# Mutating a helical minibinder against a Schizosaccharomyces Aim19 homolog

Target, all or part of the Altered inheritance of mitochondria protein 19 (Aim19) homolog: MENKELRKSYFQRIYQSYIPAYAFGGALIASVPRAFKRPYGGPFVPGCLLCGGFNAIGGLAIASGDLTNGSGICTAWSIAYLMINATKSIKSFRLYPIALTTFATANAVGYGKTFMNEY

Starting binder, 71 residues: DEEEERLRRLGFLIKVPFLKPVFGLFRRNLKRFIRRLLRRRGLEELVEEVLAAAEELMDASEAIVIAELAN

Folding the sequences together gives this model.
């Protein structure tokens, strides 16, 4: 009897794929034009590239079949994004930075749970 | 303004202890992924060279994050 599949929530099944990592990484790289604008409450250009790029690398690892290491990479960089940008994004009261922070929170929790279940 | 600058520096100091666990998680998993990927491709002789390059990238990435937190 395989109880592992029966206990996984819909949320946990989404975070066993590379899709949220690519979506978040892509969203951060797409934020680069906005990162040059003023005023802006989201990440700055190097932050967009680093967090976006390494989330994409984590997604690539998941797509290659390495769910454990890919989820760990995505968790680390989602948390790093939150450490840098969460307060600034919330204080900005702008929808786009807050949406990015919400996305980062969901990925940190989702990929964090995936990593803890696989490790 | 000096009070604002003190609060900014306090915010940075509060976040610093979390940097090591976060970057430790990143470094360990990236290195393990690189090892597994290269070994699966039969490129064992490249593992140490690629890991050395990855270490430089990880060090540079950490420096950028620290600089962003310090601002």
């Amino acid at each position: 009897m395989e109880n592992k599949e029966l206990r996984k929530s819909y949320f946990q099944r989404i975070y066993q794929s590379y899709i949220p990592a690519y979506a978040f990484g892509g969203a951060l790289i797409a934020s680069v034009p906005r990162a040059f604008k003023r005023p802006y409450g989201g990440p700055f250009v190097p932050g967009c590239l680093l967090c976006g790029g390494f989330n994409a690398i984590g997604g690539l690892a998941i797509a290659s079949g390495d769910l454990t290491n890919g989820s760990g990479i995505c968790t680390a960089w989602s948390i790093a994004y939150l450490m840098i940008n969460a307060t600034k994004s919330i204080k900005s009261f702008r929808l786009y930075p807050i949406a990015l922070t919400t996305f980062a929170t969901a990925n940190a929790v989702g990929y964090g749970k995936t990593f803890m279940n696989e490790y | 303004d000096e009070e604002e600058e003190r609060l900014r520096r306090l915010g940075f100091l509060i976040k610093v202890p979390f940097l090591k666990p976060v970057f430790g998680l990143f470094r360990r998993n990236l290195k393990r992924f690189i090892r597994r990927l290269l070994r699966r491709r039969g490129l064992e002789e490249l593992v140490e060279e690629v890991l050395a390059a990855a270490e430089e990238l990880m060090d540079a990435s950490e420096a950028i994050v620290i600089a962003e937190l310090a601002n």

The site is mostly helical. It includes the target's nonpolar Leu50, Phe54, Ile73, Ala76, Trp77, Ile79, Met83, Ile84 and Phe115, with a polar edge at Ser64, Asp66 and Asn69. The binder meets it with two helices.

None of these binders was made or assayed, and all structures and binding effects are predictions. Each trial mutates the binder and is compared with the current lead, the best design up to that point, initially the starting binder.

## 1. Lys15Ile + Phe33Asn

On the binder's first helix, Lys15 hydrogen-bonds to the backbone of target Met83, and Phe33 rests against target Ala61 and Asp66. The pair is computed to be strongly unfavorable and is discarded. The variant cannot be placed reliably on the target. Isoleucine has no side-chain hydrogen-bond donor, and asparagine offers much less nonpolar surface than phenylalanine, so either loss could be responsible.

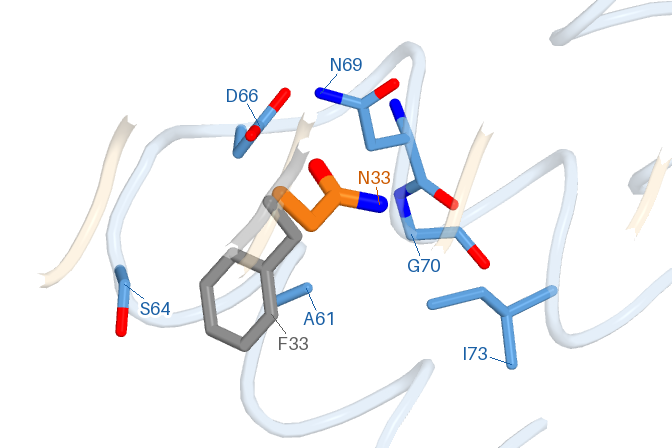
Phe33Asn near target Ala61, Asp66 and Ile73, with the variant laid onto the earlier design's pose (old side chain gray, new one orange, target residues blue). Only one of the repeated predictions is pictured each time, with dashes for its possible hydrogen bonds; the text counts only contacts that most of the models share.

## 2. Arg36Glu + Glu68Val

Binder Arg36, on the first helix, forms a salt bridge with target Asp66. Glu68, on the second, touches target Phe44 and Ile84 and pairs with Lys88. The computed effect is neutral, and the lead stands. Glu36 only grazes Asp66, while Val68 keeps just the Ile84 contact. Both salt bridges disappear, which suggests that neither is essential.

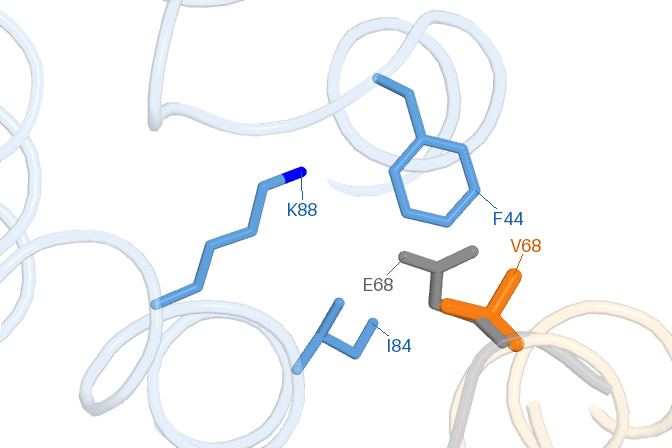
Glu68Val with target Phe44, Ile84 and Lys88.

## 3. Phe23Met

Binder Phe23, in the first helix, lies against target Trp77. Methionine here is computed to be favorable, and this variant becomes the current lead. Met23 touches the same tryptophan, so the contacts alone do not explain the gain. A flexible, sulfur-containing side chain may fit the indole ring better than a rigid phenyl group does.

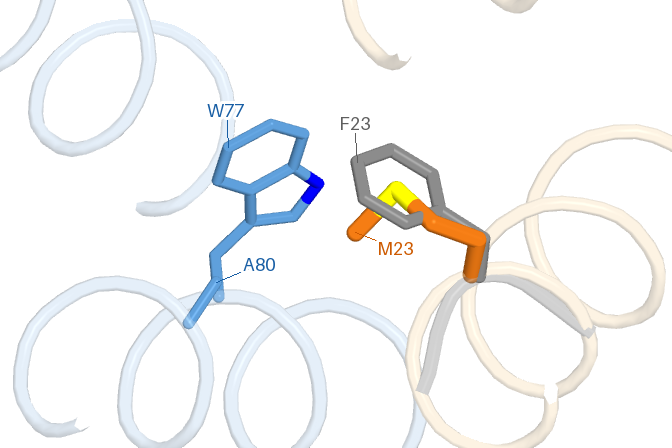
Phe23Met beside target Trp77 and Ala80.

## 4. Leu57Thr + Ile64Trp

In the binder's second helix, Leu57 contacts target Phe54 and Ile64 contacts target Leu50. Together the mutations are computed to be unfavorable and are dropped. Thr57 hardly reaches Phe54, whereas Trp64 spreads over target Pro46, Gly47, Leu50 and Ile84. On the first helix, Leu19 loses target Met83 and Met23 loses target Trp77. The bulky tryptophan may push the binder out of position, though the smaller, more polar threonine could also carry the cost.

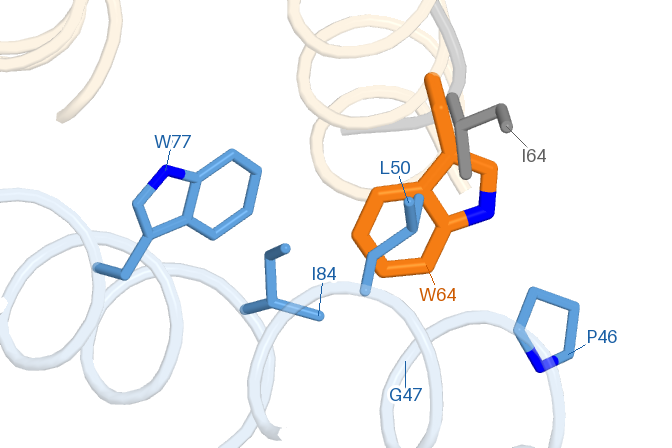
Ile64Trp among target Pro46, Gly47, Leu50, Trp77 and Ile84.

## 5. Phe18Lys

In the current lead, first-helix Phe18 makes only glancing contact with target Met83. The change to lysine is computed to be neutral and is not adopted. Lys18 touches Met83 just as lightly. The position appears peripheral enough to accept a charge in place of a ring.

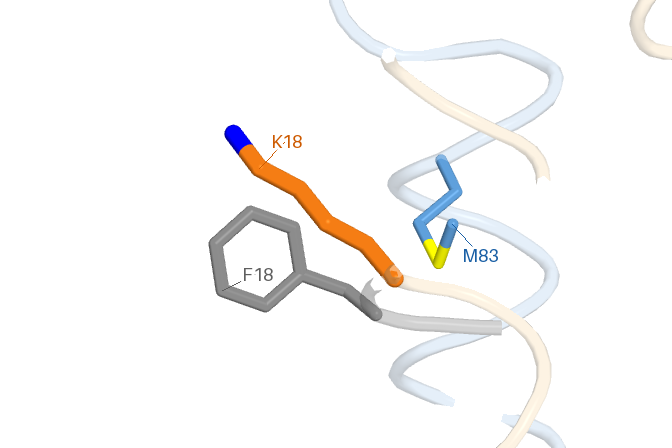
Phe18Lys next to target Met83.

## 6. Val22Ile + Leu69Phe

Binder Val22, on the first helix, sits against target Ala76 and Ile79, and Leu69, on the second, against target Met83 and Ile84. Enlarging both is computed to be unfavorable, so the lead is unchanged. Ile22 keeps its partners and adds Met83, while Phe69 retains Met83 and Ile84. The contacts show no obvious defect. Crowding around Met83 is possible, but neither mutation can be singled out.

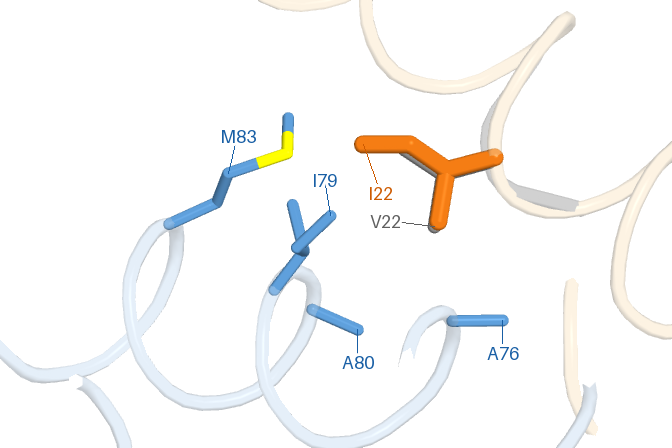
Val22Ile with target Ala76, Ile79, Ala80 and Met83.

## 7. Arg36Leu + Glu68Arg

Binder Arg36 lies against target Asp66 and pairs with its charge, while Glu68 touches target Phe44 and Ile84. A strongly unfavorable effect is computed, and the variant is set aside.

Leu36 only brushes target Asp66 and Asn69. Arg68 keeps Phe44 and Ile84 but brings a positive charge close to target Lys88. Binder Ile64 gains target Phe44, while Asn29 loses target Gly72 and Phe115, and Phe33 loses Asp66. Because trial 2 tolerates the loss of the Arg36 salt bridge, repulsion from Lys88 is a plausible cause, although leucine at this polar edge may contribute.

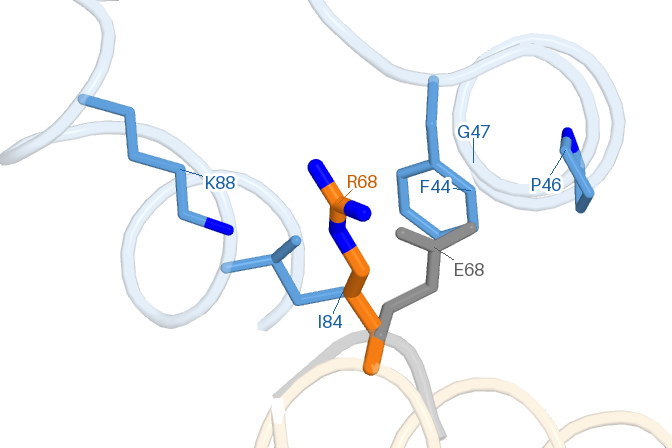
Glu68Arg near target Phe44, Ile84 and Lys88.

## 8. Leu25Phe + Arg32Gln

On the binder's first helix, Leu25 covers target Gly72, Thr75, Ala76 and Phe115, and Arg32 touches target Asn69. The pair is computed to make little difference and is not kept. Phe25 retains only Gly72 and Phe115, and Gln32 makes faint contact with Asn69. Binder Phe26 gains target Ile73, while Asn29 loses Phe115. The gains and losses may roughly cancel.

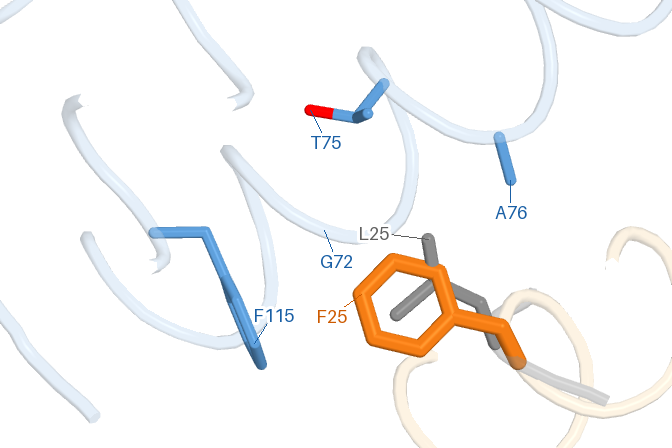
Leu25Phe with target Gly72, Thr75, Ala76 and Phe115.

## 9. Arg36His

This mutation replaces the binder arginine that contacts target Asp66 and forms a salt bridge with it. The computed result is about level with the current lead, which stays. His36 hydrogen-bonds to target Asp66 and Asn69. These bonds may stand in for the salt bridge, or, as trial 2 suggests, the position may contribute little.

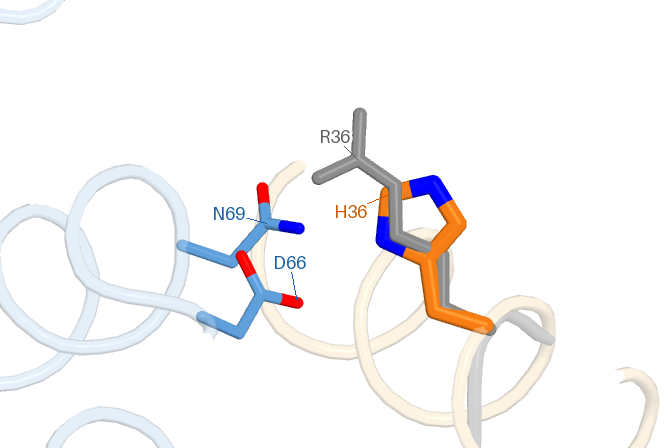
Arg36His with target Asp66 and Asn69.

## 10. Leu30Arg

Binder Leu30, in the first helix, rests on target Ile73. Arginine is computed to be highly unfavorable and is rejected. No dependable binding geometry emerges. The likely reason is that a long, charged side chain would have to be buried in a nonpolar patch, giving up its hydration.

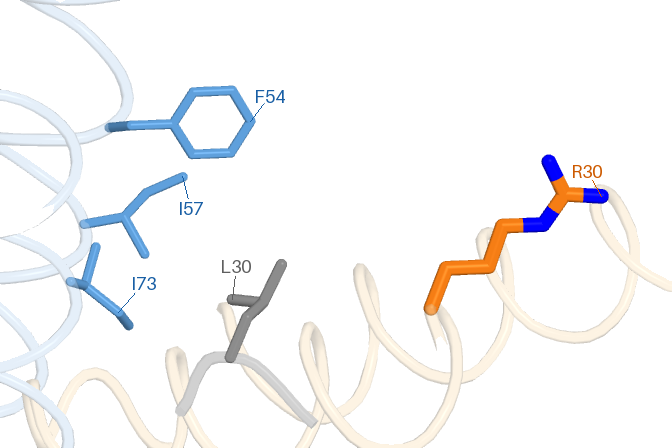
Leu30Arg near target Phe54, Ile57 and Ile73, with the variant laid onto the earlier design's pose.

## 11. Leu19Phe + Phe26Arg

Along the binder's first helix, Leu19 touches target Met83, and Phe26 lies against target Phe54 and Trp77. The combination is computed to be strongly unfavorable and goes no further. Its position on the target is uncertain, so no new contacts can be assigned. Replacing a ring in an aromatic cluster with a charge is the more obvious suspect, but the larger Phe19 may also interfere.

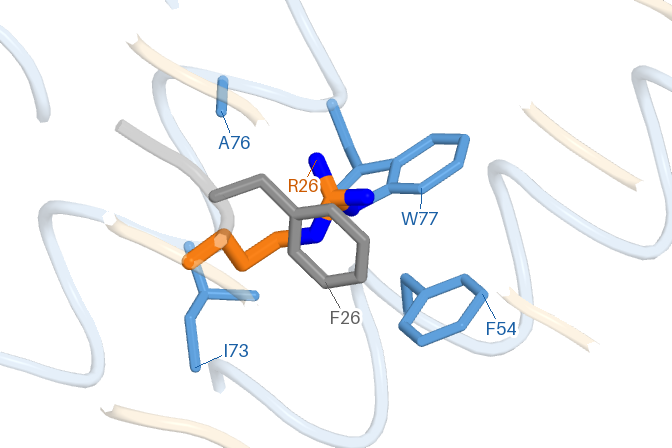
Phe26Arg with target Phe54, Ile73, Ala76 and Trp77.

## 12. Phe26Asn

Here binder Phe26, the partner of target Phe54 and Trp77, is changed alone. The computed effect is sharply unfavorable, and the lead keeps its phenylalanine. The variant has no reliable placement. A short amide probably cannot fill the space or supply the nonpolar surface of the ring. The result shows that a change at position 26 is enough for a large predicted loss.

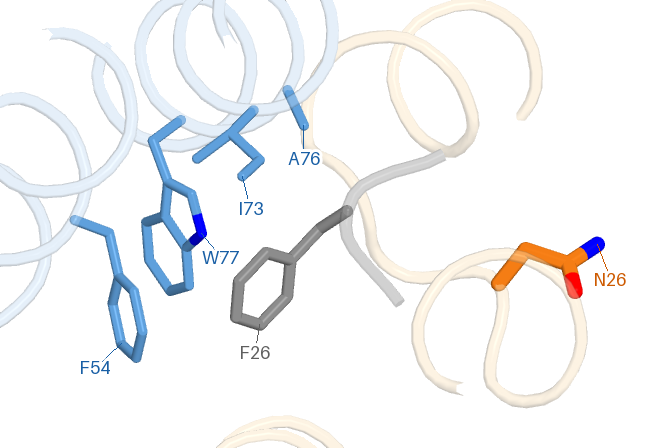
Phe26Asn near target Phe54, Ile73, Ala76 and Trp77, with the variant laid onto the earlier design's pose.

## 13. Asn29Asp

Binder Asn29, on the first helix, contacts target Asn69, Gly72 and Phe115. Aspartate is computed to be unfavorable and is not carried forward. Asp29 keeps Asn69 and Gly72 but loses Phe115, and binder Leu25 no longer reaches target Thr75. Since the two side chains are nearly the same size, the cost probably comes from partly burying a negative charge or losing the amide's hydrogen-bond donor.

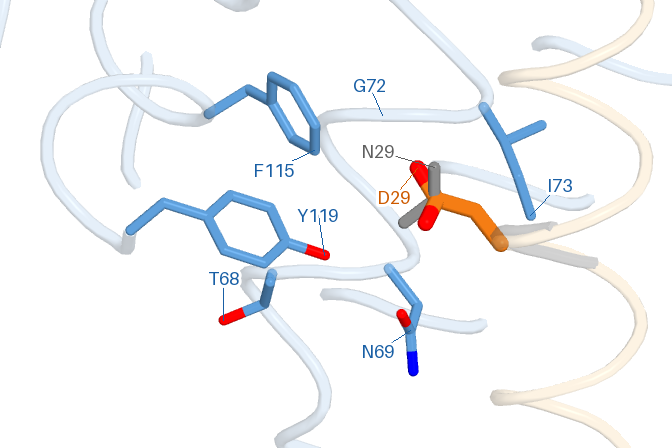
Asn29Asp with target Asn69, Gly72, Ile73 and Phe115.

## 14. Phe33Lys + Arg36Lys

Binder Phe33 lies against target Ala61 and Asp66, and Arg36, a helical turn away, forms its salt bridge with Asp66. The two lysines are computed to be strongly unfavorable and are discarded. The model gives no trustworthy arrangement of the complex. Position 36 accepts histidine and, in a pair, glutamate, whereas both trials that remove Phe33 fare very poorly. This points to the lost ring, though Phe33 is never mutated alone.

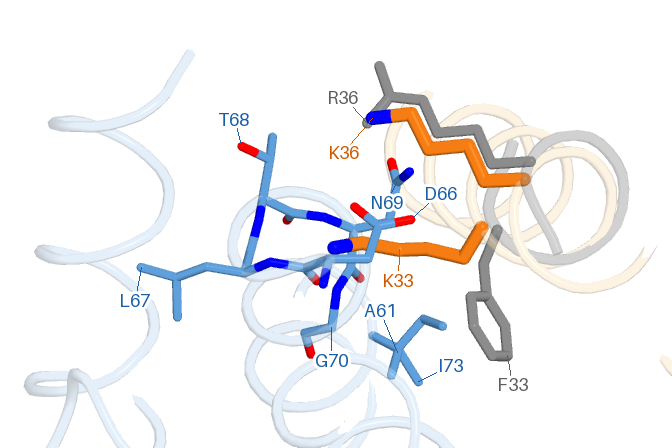
Phe33Lys + Arg36Lys near target Ala61, Asp66, Asn69 and Ile73, with the variant laid onto the earlier design's pose.

## 15. Phe26Gln + Arg40His

Binder Phe26 contacts target Phe54 and Trp77, while Arg40, further along the first helix, hydrogen-bonds to the backbone of target Ser64. This pair is computed to be unfavorable, leaving the lead in place.

Gln26 touches target Ala76 and Trp77 and hydrogen-bonds to the latter, but loses Phe54. His40 has no consistent partner. Binder Ser61 gains target Leu50, while Leu25 loses target Gly72, Thr75 and Ala76. Glutamine's extra reach and hydrogen bond may explain why the penalty is milder than with asparagine. The shares of the two mutations cannot be separated.

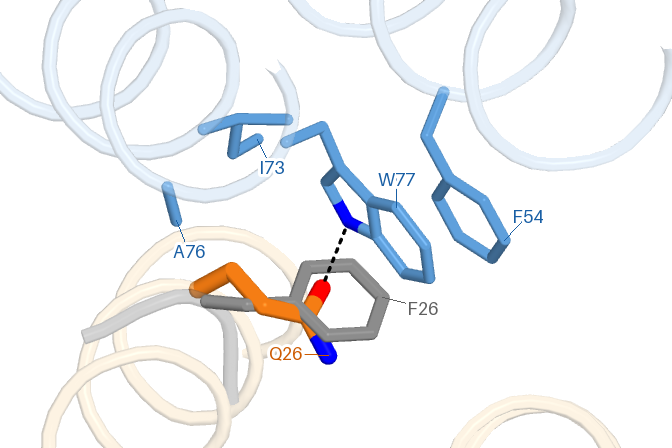
Phe26Gln with target Phe54, Ile73, Ala76 and Trp77.

## 16. Leu30Met

Binder Leu30 has target Ile73 as its partner. With methionine, the computed effect is neutral, and leucine is retained. Met30 contacts target Phe54 and Ile57 instead, exchanging one nonpolar surface for another. Read alongside trial 10, this suggests that hydrophobic character matters more here than exact shape.

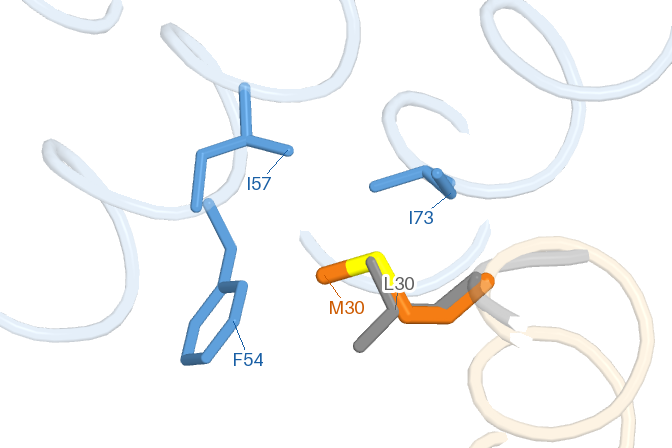
Leu30Met among target Phe54, Ile57 and Ile73.

## 17. Pro17Glu + Ser61Ala

Binder Pro17, in the first helix, has no persistent contact with the target, and Ser61, in the second, touches target Trp77. The pair is computed to be favorable and becomes the current lead.

Glu17 likewise has no regular partner, and binder Ala61 still touches Trp77, so the contacts do not account for the gain. Alanine favors helices and removes a hydroxyl from a nonpolar contact, while replacing proline restores a backbone amide hydrogen and may steady the first helix. Either mutation, or both, could be responsible.

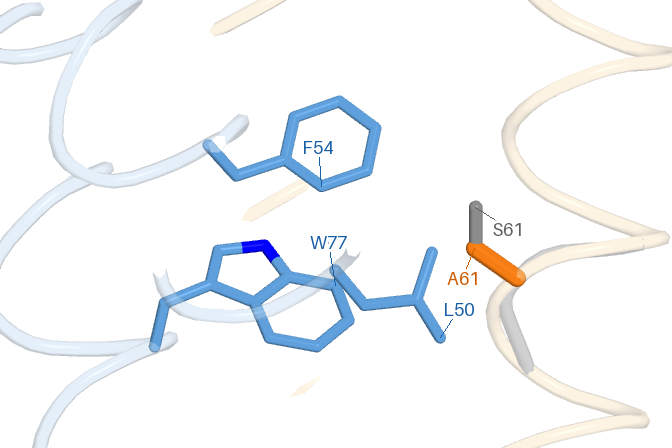
Ser61Ala with target Leu50, Phe54 and Trp77.

## The best design and what the predictions favor

The best design carries Pro17Glu + Phe23Met + Ser61Ala. It is computed to be much more favorable than the starting binder, and its interface is modelled with confidence.

Final binder: DEEEERLRRLGFLIKVEFLKPVMGLFRRNLKRFIRRLLRRRGLEELVEEVLAAAEELMDAAEAIVIAELAN

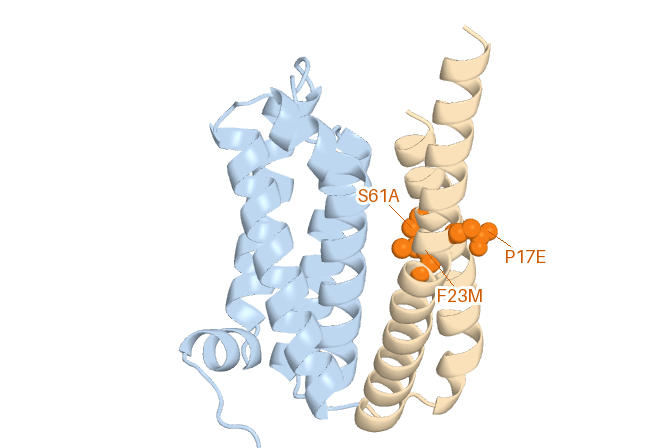
The final complex, with the target pale blue, the binder pale orange and the side chains that differ from the start as orange spheres.

The predictions favor a close-fitting nonpolar core around target Phe54, Ile73 and Trp77. On the binder, that means phenylalanine at 26, leucine or methionine at 30, and methionine over phenylalanine at 23. Paired mutations also support keeping the Phe33 ring, and favor alanine at 61 together with glutamate at 17. Binder Leu19, Val22, Leu57, Ile64 and Leu69 extend the nonpolar face and are best left as they are, since every pair that alters them is predicted to lose ground.

Toward the edge, the predictions prefer neutral asparagine to aspartate at binder position 29. They allow lysine at 18 and histidine at 36, and the salt bridges to target Asp66 and Lys88 appear dispensable.

The changes to avoid are polar or charged residues at binder position 26 and a charge at 29 or 30. With less certainty, the predictions also argue against lysine or asparagine at 33, a positive charge at 68 near target Lys88, and added bulk where the nonpolar surfaces already meet.